# Antibody Fv changes against a protein adenylyltransferase

The target was a protein adenylyltransferase, or possibly one domain of it. Its site combined a helix bearing hydrophobic and basic side chains with neighbouring loops and a second helical stretch.

Target sequence: MQTARVRTLEDVQKILRAHRKELSEKYGVKRIGVFGSYSRNEQRPDSDVDILVEFKQPVGLIEFIRLQKYLEELLGVRVDLVTKGALKRRIRERILKEVKYV

Starting Fv: VH: EVQLVESGGGLVQPGGSLRLSCAASGFDVGNYLMNWVRQAPGKGLEWVGQINEEDLGGTTHYAESVKGRFTISRDDSKNSLYLQMNSLKTEDTAVYYCARIAVGSRKGKDYWGQGTTVTVSS VL: DIVMTQTPLSLSVTPGQPASISCKSSQSFLDKVLESLINWVLQKPGQSPQRLIYEVSNRASGVPDRFSGSGSGTDFTLKISRVEAEDVGVYYCMQVGDSFTFGQGTKLEIK

The predicted pose of the binder on its target:
Amino acid sequence: MQTARVRTLEDVQKILRAHRKELSEKYGVKRIGVFGSYSRNEQRPDSDVDILVEFKQPVGLIEFIRLQKYLEELLGVRVDLVTKGALKRRIRERILKEVKYV
Amino acid sequence: EVQLVESGGGLVQPGGSLRLSCAASGFDVGNYLMNWVRQAPGKGLEWVGQINEEDLGGTTHYAESVKGRFTISRDDSKNSLYLQMNSLKTEDTAVYYCARIAVGSRKGKDYWGQGTTVTVSS
Amino acid sequence: DIVMTQTPLSLSVTPGQPASISCKSSQSFLDKVLESLINWVLQKPGQSPQRLIYEVSNRASGVPDRFSGSGSGTDFTLKISRVEAEDVGVYYCMQVGDSFTFGQGTKLEIK
């Protein structure tokens, strides 16, 4: 299924909300949010969407990448998918304050 | 700045054991997929094994050539990765690298240590 | 067990000429995610390996556009449109997953 390219935080959030059940049931997502340029409304046309994910239970590497590619298909843009632990220590607190959860 | 420094290499007899260490700085070792890769003299790169990040289960996987003999572990308090090598064979002779190899991300960078040399010889 | 087979294993090229390196998997990948995780790295003499191509066809940061990757199924290719002296070294294809698999390597030399 081809989808239109997202342009704003609201576009991203709408799509993520619409797929909340599949994200939870198929991909094990507990919580998912947008941070970075999209969350600050500073994105450019070539910006990746920065997405923070938390899982109900740990998933393996391949399932993590499968989720990333699923999100790229849904959003029509490149996705930088990260877990809470993968955030750099210096900016982790700032990112967690700015993230817009769905 | 990200750095990886291997240590613990040396000369060991067949059947012996050796523990390699990889000290990481500039990032938390438990938050990334970490790999051991080796290169025998005059040969190509050979993946040895990996340990996944904690948020993704912290699972380990090994090349068939070392399974059952080598064990990867991580110590978060020392920000270090380890390779315990038991029942060493002459074909285990190589330079051993620890590496943070990016997967599925254009923004990710690869970081390699300088390597530590293991020689298994009678 | 999937084996990645590179051809040729050695390549001697006149500067300015193109080069092409093939990487074939021993079996079809059953998972399209695994298929998309084919990478190319270069180990220059005396250096650590460096990423050239990730996800089949994407150049890593700082890699010149004379390097390109392509492929699908079991067949993947790295092309260098114009070989330069600094391109000498050993090229590896690499498949990522629950295990990493390297090809045997292709040594590139300048004639």

All structures were computer models, and all binding effects were predicted from them rather than measured. Numbering is sequential along each chain. Antibody residues are labelled heavy or light, and unlabelled numbered residues belong to the target.

In the starting design, heavy Leu56 and heavy Val103, with light Val33 and light Leu34, covered a hydrophobic patch around Leu61, Ile62, Phe64 and Ile65. Heavy Asn31 and heavy Asp55 made hydrogen bonds around Thr83 and Gly85. Acidic antibody residues paired with Arg66, Lys69, Arg78 and Arg89, while heavy Lys107 reached Asp48, Asp50 and Asp80. Each step modified the current lead, initially this design, and was compared with it.

## Step 1: light S36G

Light Ser36, in CDR-L1, only grazed Lys69. The predicted binding verdict for S36G was steady, and the lead stayed. Glycine made no lasting target contact, which suggested that the serine hydroxyl had contributed little in this design.

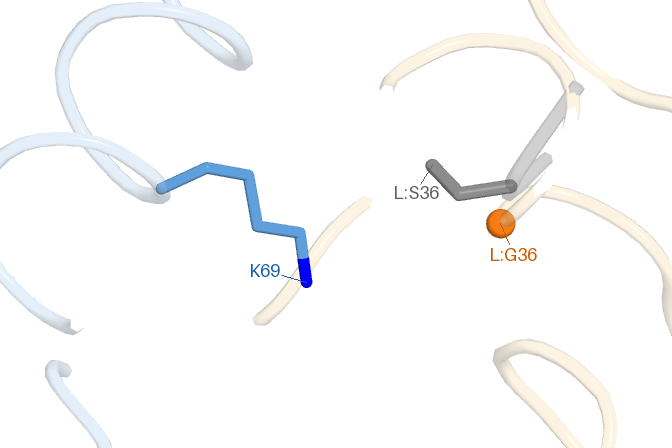
Light S36G beside Lys69, with the old side chain in gray, the new residue in orange and the target in blue. These views use one predicted model apiece and draw its polar contacts as dashes; the text goes by what most predictions agree on, which may be fewer bonds.

## Step 2: light D31N

Light Asp31, in CDR-L1, formed a salt bridge with Arg66. When the binder was altered by D31N, its modelled grip stayed about as it was, and the change was not kept. The neutral amide had no stable target contact, while light Val33 gained packing on Lys69. The bridge seemed dispensable, or its loss was offset.

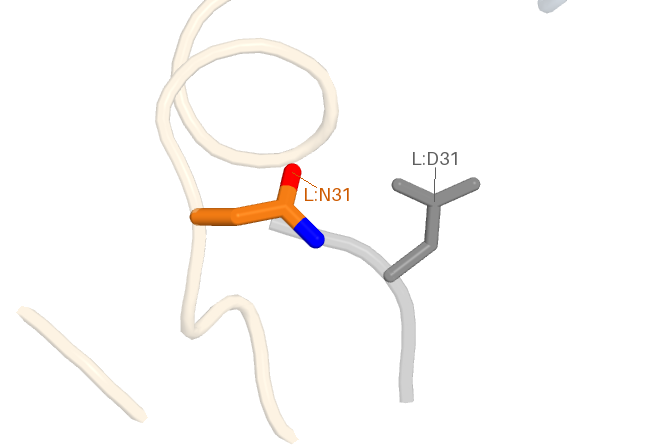
Light D31N, with the old binder superimposed on the new pose and no target residue near enough to draw.

## Step 3: heavy G57E and light Y54L

Heavy Gly57, in CDR-H2, brushed Pro58, and the framework residue light Tyr54 just reached Arg78. The predicted affinity class for the pair was compromised, so both changes were dropped. The variant could not be placed reliably on the target, leaving no contacts to explain the loss or assign it to either change.

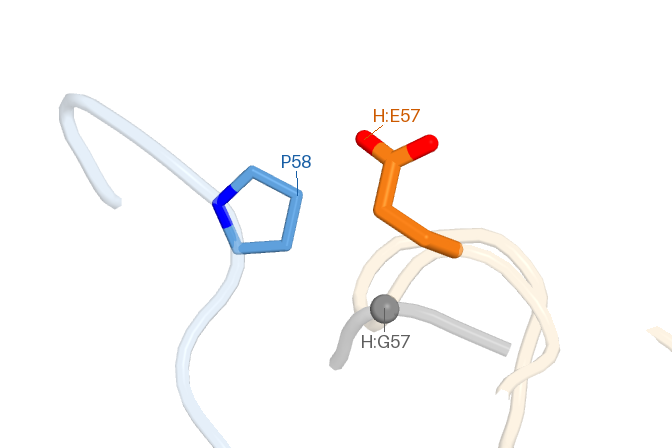
Heavy G57E near Pro58, with the variant overlaid on the earlier design's pose.

## Step 4: heavy D55K and light L34D

Heavy Asp55, in CDR-H2, hydrogen-bonded to Thr83 and the Gly85 backbone, while light Leu34, in CDR-L1, rested on Ile62. Together, the changes appeared to impair predicted binding severely and were discarded. No dependable binding arrangement emerged. Lysine's side chain cannot replace a hydrogen-bond acceptor, and aspartate is costly to bury against isoleucine, so either could have been responsible.

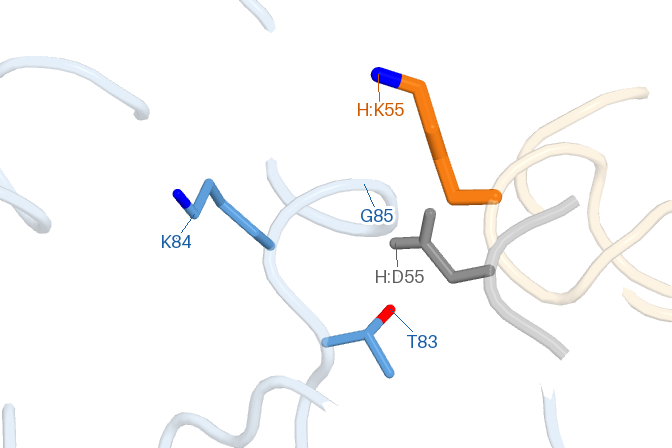
Heavy D55K with Thr83, Lys84 and Gly85.

## Step 5: heavy N52L

Heavy Asn52, in CDR-H2, made marginal contact with Gly60 and Leu61. The model output for N52L was essentially unaltered binding, and the lead stood. Leucine packed against both residues, while heavy Lys107 lost its bridge to Asp80. Extra nonpolar contact alone apparently brought no net benefit here.

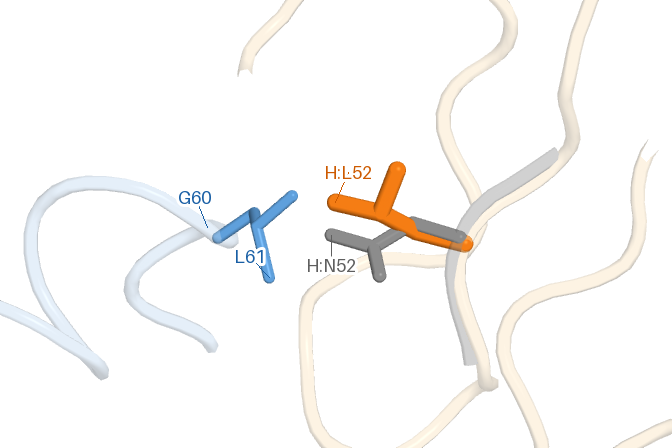
Heavy N52L beside Gly60 and Leu61.

## Step 6: light V33Y

Light Val33, in CDR-L1, lay against Ile62, Ile65 and Arg66. The computed binding verdict for V33Y was steady, so valine stayed. Tyrosine packed against Arg66, Lys69 and Tyr70 and hydrogen-bonded to Glu73. Light Lys32 also paired with Glu73, and heavy Lys107 lost its bridge to Asp48. The new contacts may simply have compensated for leaving the isoleucines.

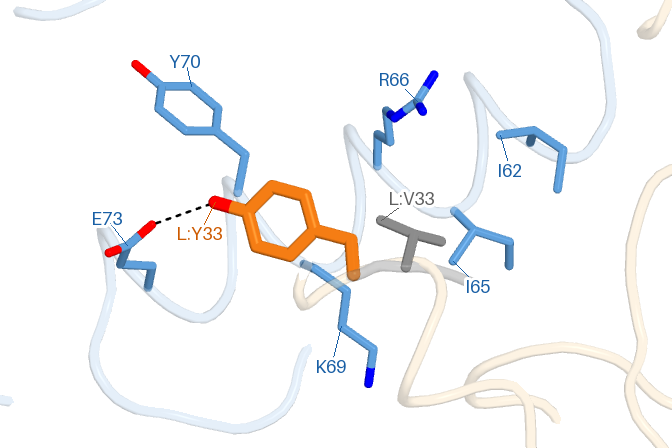
Light V33Y among Ile62, Ile65, Arg66, Lys69, Tyr70 and Glu73.

## Step 7: light L37F and light D98I

Light Leu37, in CDR-L1, skimmed Ile62 and Ile65, and light Asp98, in CDR-L3, just reached Ile62. With both changes, the binder's predicted grip loosened, and neither was kept. The model gave no trustworthy placement. Added hydrophobic bulk may have fitted poorly, but there were no contacts to confirm this.

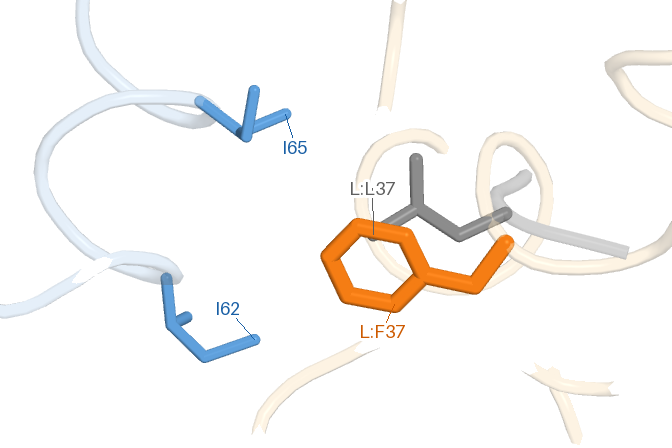
Light L37F near Ile62 and Ile65.

## Step 8: heavy E53Y and heavy V103I

Heavy Glu53, in CDR-H2, grazed Thr83, while heavy Val103, in CDR-H3, sat against Leu61 and Ile65. The expected affinity class was unaltered, and the lead remained. Tyrosine only brushed Thr83 and Ala86, and isoleucine kept valine's partners, consistent with a conservative swap. Heavy Arg106 came near the like-charged Arg78 without an evident net penalty.

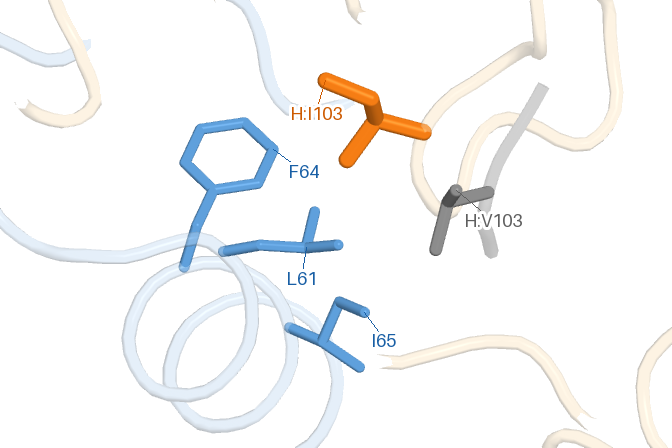
Heavy V103I with Leu61, Phe64 and Ile65.

## Step 9: heavy G57I and heavy S105K

Heavy Gly57 lightly touched Pro58, and heavy Ser105, in CDR-H3, had no regular target partner. The pair appeared to have little effect on predicted binding and was set aside. Isoleucine packed along Pro58, Val59 and Gly60 and made a main-chain hydrogen bond with Val59. The new lysine scarcely reached Asp80, whose bridge to heavy Lys107 disappeared. Gains and losses may have cancelled.

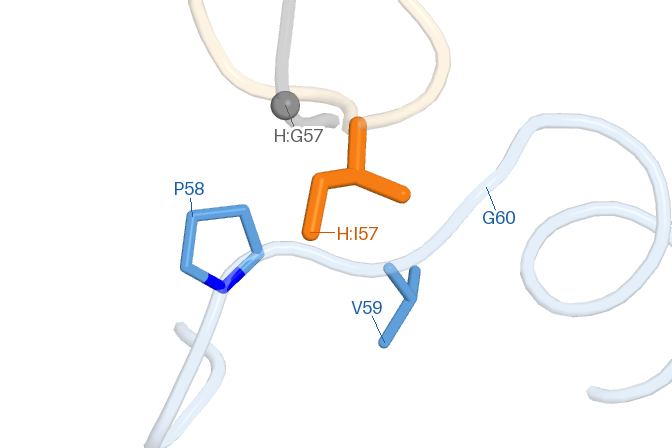
Heavy G57I alongside Pro58, Val59 and Gly60.

## Step 10: heavy N31D and heavy N52Q

Heavy Asn31, in CDR-H1, hydrogen-bonded to the Gly85 backbone and packed against Gly85 and Ala86. Heavy Asn52 only skirted Gly60 and Leu61. The model output for the pair was improved binding, and this variant became the current lead.

Aspartate retained only the Ala86 packing, whereas glutamine packed against Leu61 and hydrogen-bonded to its backbone. Glutamine's extra methylene probably let its amide reach a partner that asparagine could not, through a bond unavailable to leucine's side chain. This step alone did not separate the two changes.

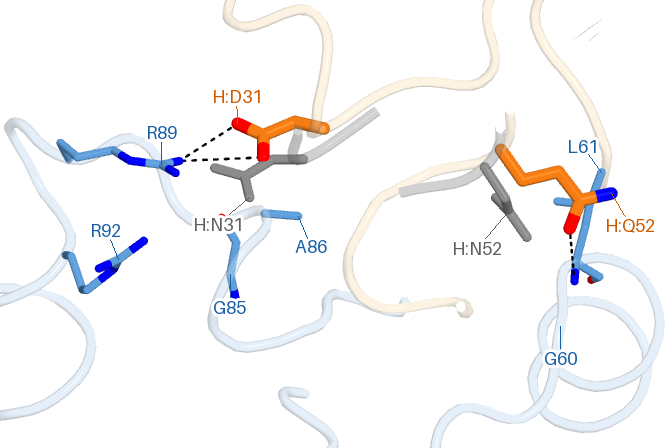
Heavy N31D and heavy N52Q with Gly60, Leu61, Gly85, Ala86, Arg89 and Arg92.

## Step 11: heavy D31F

In the current lead, heavy Asp31 rested on Ala86. The predicted binding verdict for D31F was steady, so aspartate stayed. Phenylalanine lay against Gly85 instead. The position seemed to have room for a ring, but exchanging one packing partner for another offered little.

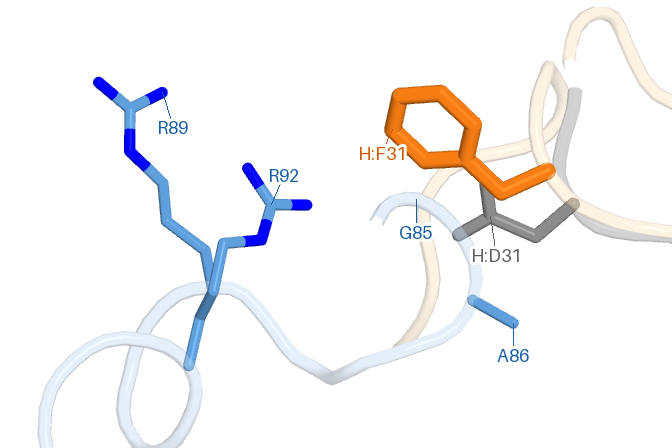
Heavy D31F near Gly85, Ala86, Arg89 and Arg92.

## Step 12: heavy G104T

Heavy Gly104, in CDR-H3, made only faint contact with Gln68 in the current lead. The binder was altered by G104T, and its modelled grip tightened, making this the current lead. Threonine packed against Ile65, and light Val33 gained packing on Ile62. A small branched side chain may have covered the hydrophobic patch better or restrained a flexible loop.

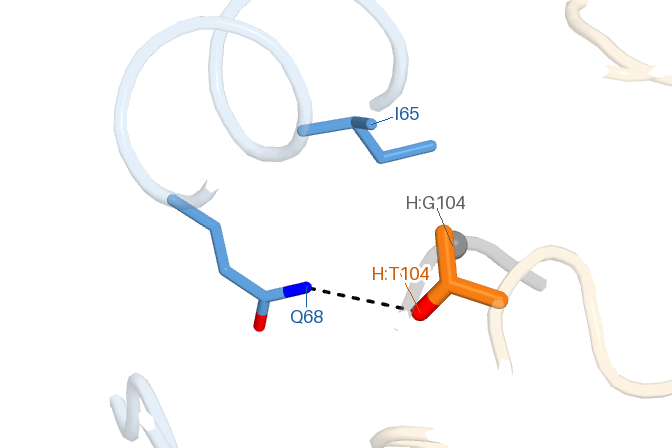
Heavy G104T beside Ile65 and Gln68.

## Step 13: heavy D31T and heavy D55I

Heavy Asp31 lay against Ala86, while heavy Asp55 packed and hydrogen-bonded at Thr83 and Gly85. The computed affinity class for the pair was compromised, and the lead was retained.

Threonine just grazed Gly85, and isoleucine kept Thr83 packing without the hydrogen bonds. Heavy Gln52 lost its bond to Leu61, and heavy Leu56 traded its packing and backbone bond at Gly60 for packing on Val59. Heavy Lys107 gained contacts with Asp50 and Asp80. Removing a polar anchor plausibly unsettled CDR-H2, though neither change was tested alone.

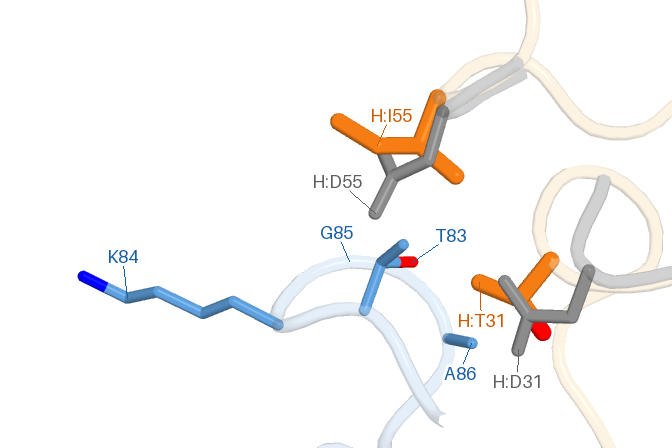
Heavy D55I and heavy D31T with Thr83, Lys84, Gly85 and Ala86.

## Step 14: light G97V

Light Gly97, in CDR-L3, brushed Leu61 and Ile62. G97V appeared to impair predicted binding greatly and was rejected. Valine itself hardly reached Ile62. Heavy Gln52 lost its Leu61 packing, and heavy Leu56 lost its packing and backbone bond at Gly60, although contacts formed elsewhere with Asp48, Ile65 and Lys69. Glycine's small size or backbone freedom may have been needed to seat the heavy chain.

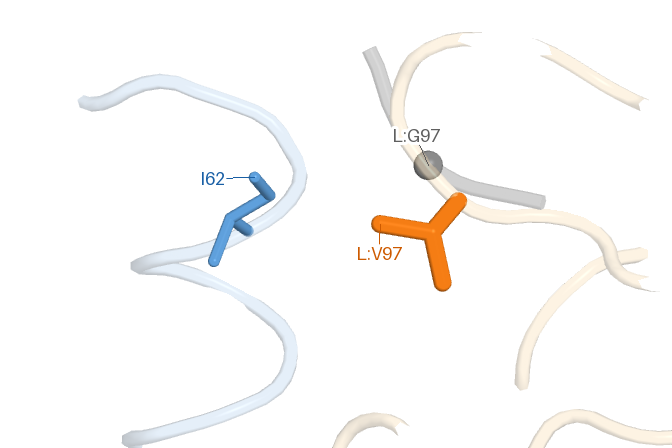
Light G97V near Ile62.

## Step 15: heavy D31N

Heavy Asp31 packed against Ala86, and this change restored the starting residue. The model output for D31N was improved binding, and the variant became the current lead.

Asparagine recovered the packing and backbone hydrogen bond at Gly85, and heavy Asp28 regained its bridge to Arg89. Packing of heavy Thr104 on Ile65 and light Val33 on Ile62 was lost. The amide probably suited this spot because it can donate a hydrogen bond, unlike the aspartate and phenylalanine side chains. The result also suggested that N52Q had driven the gain in step 10.

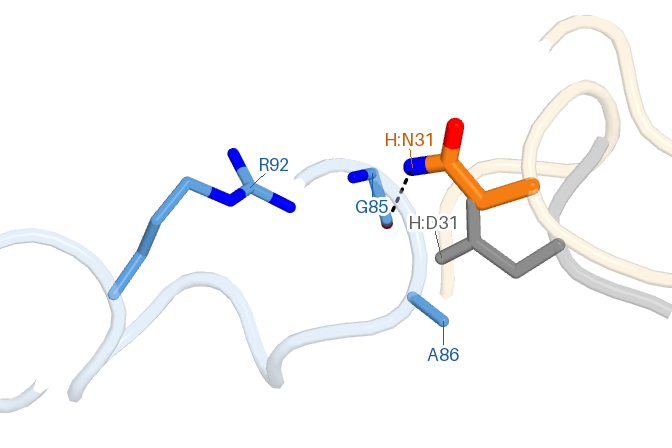
Heavy D31N with Gly85, Ala86 and Arg92.

## Step 16: light D98V

Light Asp98, in CDR-L3, sat at the fringe of Leu61 and Ile62. The predicted binding verdict for D98V was much worse, so aspartate stayed. Valine packed against Ile62 and heavy Thr104 regained Ile65, but the bonds from heavy Gln52 and heavy Leu56 to the Leu61 and Gly60 backbones disappeared. Those bonds may have mattered more than the added hydrophobic contact.

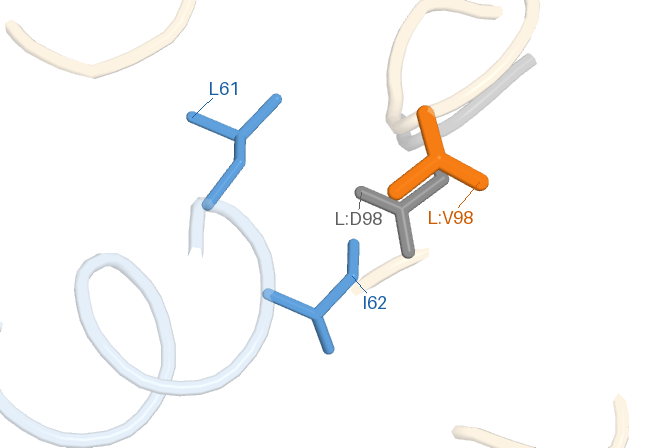
Light D98V beside Leu61 and Ile62.

## Step 17: heavy D28E and light D31P

Heavy Asp28, in CDR-H1, formed a salt bridge with Arg89, as light Asp31 did with Arg66. With both altered, the binder's expected grip loosened sharply, and the pair was dropped. Glutamate preserved the Arg89 bridge, proline had no lasting target contact, and heavy Lys107 paired with Asp80. Because losing the Arg66 bridge had been tolerated in step 2, distortion of CDR-L1 by proline was a plausible but unproven cause.

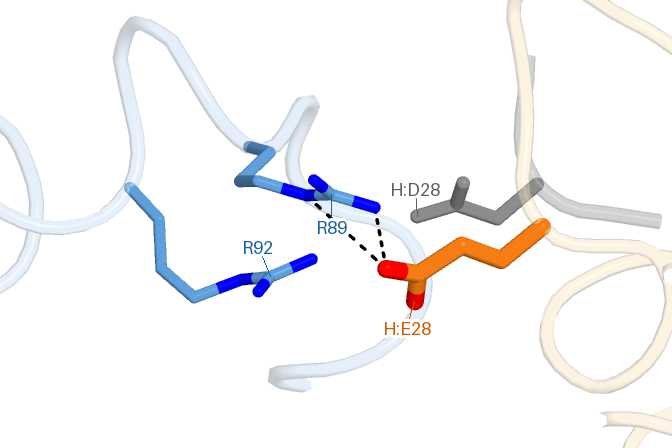
Heavy D28E near Arg89 and Arg92.

## Step 18: light L37W

Light Leu37, in CDR-L1, packed against Ile65 in the current lead. The predicted affinity class for L37W was severely compromised, and leucine stayed. Tryptophan contacted Ile65 and Lys69, and light Asp98 gained packing on Ile62, so the contacts did not explain the loss. Crowding by an aromatic ring would fit both this result and the variant containing L37F.

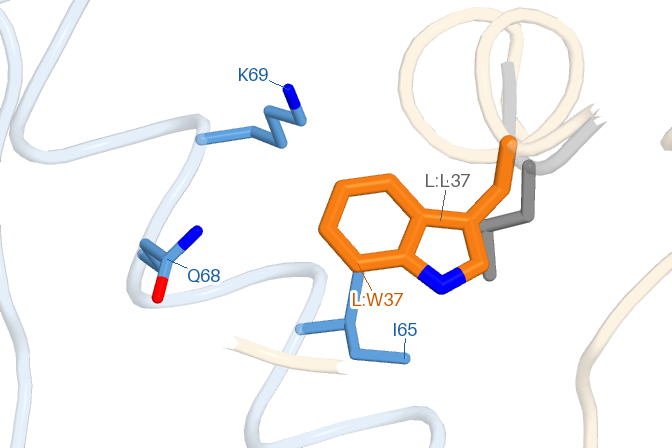
Light L37W with Ile65, Gln68 and Lys69.

## The resulting Fv: heavy N52Q and heavy G104T

The best design came from step 15, with predicted binding far better than at the start. It carried only heavy N52Q and heavy G104T, since heavy position 31 had returned to asparagine.

Final Fv: VH: EVQLVESGGGLVQPGGSLRLSCAASGFDVGNYLMNWVRQAPGKGLEWVGQIQEEDLGGTTHYAESVKGRFTISRDDSKNSLYLQMNSLKTEDTAVYYCARIAVTSRKGKDYWGQGTTVTVSS VL: DIVMTQTPLSLSVTPGQPASISCKSSQSFLDKVLESLINWVLQKPGQSPQRLIYEVSNRASGVPDRFSGSGSGTDFTLKISRVEAEDVGVYYCMQVGDSFTFGQGTKLEIK

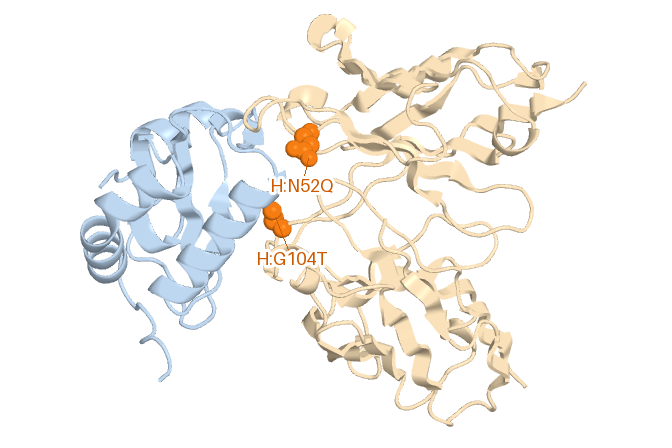
The whole final complex, with the target pale blue, the binder pale orange and side chains that differ from the start shown as orange spheres.

## What the target wanted from a binder

The predictions favored aliphatic packing flanked by well-placed hydrogen bonds. Heavy Leu56 covered Gly60, Leu61 and Phe64, and light Leu34 met Ile62. Heavy Val103, light Val33 and light Leu37 gathered around Ile65. Threonine was preferred to glycine at heavy 104, though its direct packing did not persist.

The favored polar groups were a long amide at heavy 52 for the Leu61 backbone, asparagine at heavy 31 for Gly85, and aspartate at heavy 55 for Thr83 and Gly85. At the rim, heavy Asp28, light Asp31 and light Glu55 complemented Arg89, Arg66 and Lys69 respectively, and light Ser36 hydrogen-bonded to Lys69. A neutral amide at light 31 and glycine at light 36 were each tolerated in the starting design.

The predictions argued against valine at light 97 or 98 and tryptophan at light 37. Paired changes also cast doubt on replacing heavy Asp55, putting a charge at light 34 or placing proline at light 31. Overall, they favored preserving the CDR-H2 hydrogen bonds to the target backbone over adding hydrophobic bulk.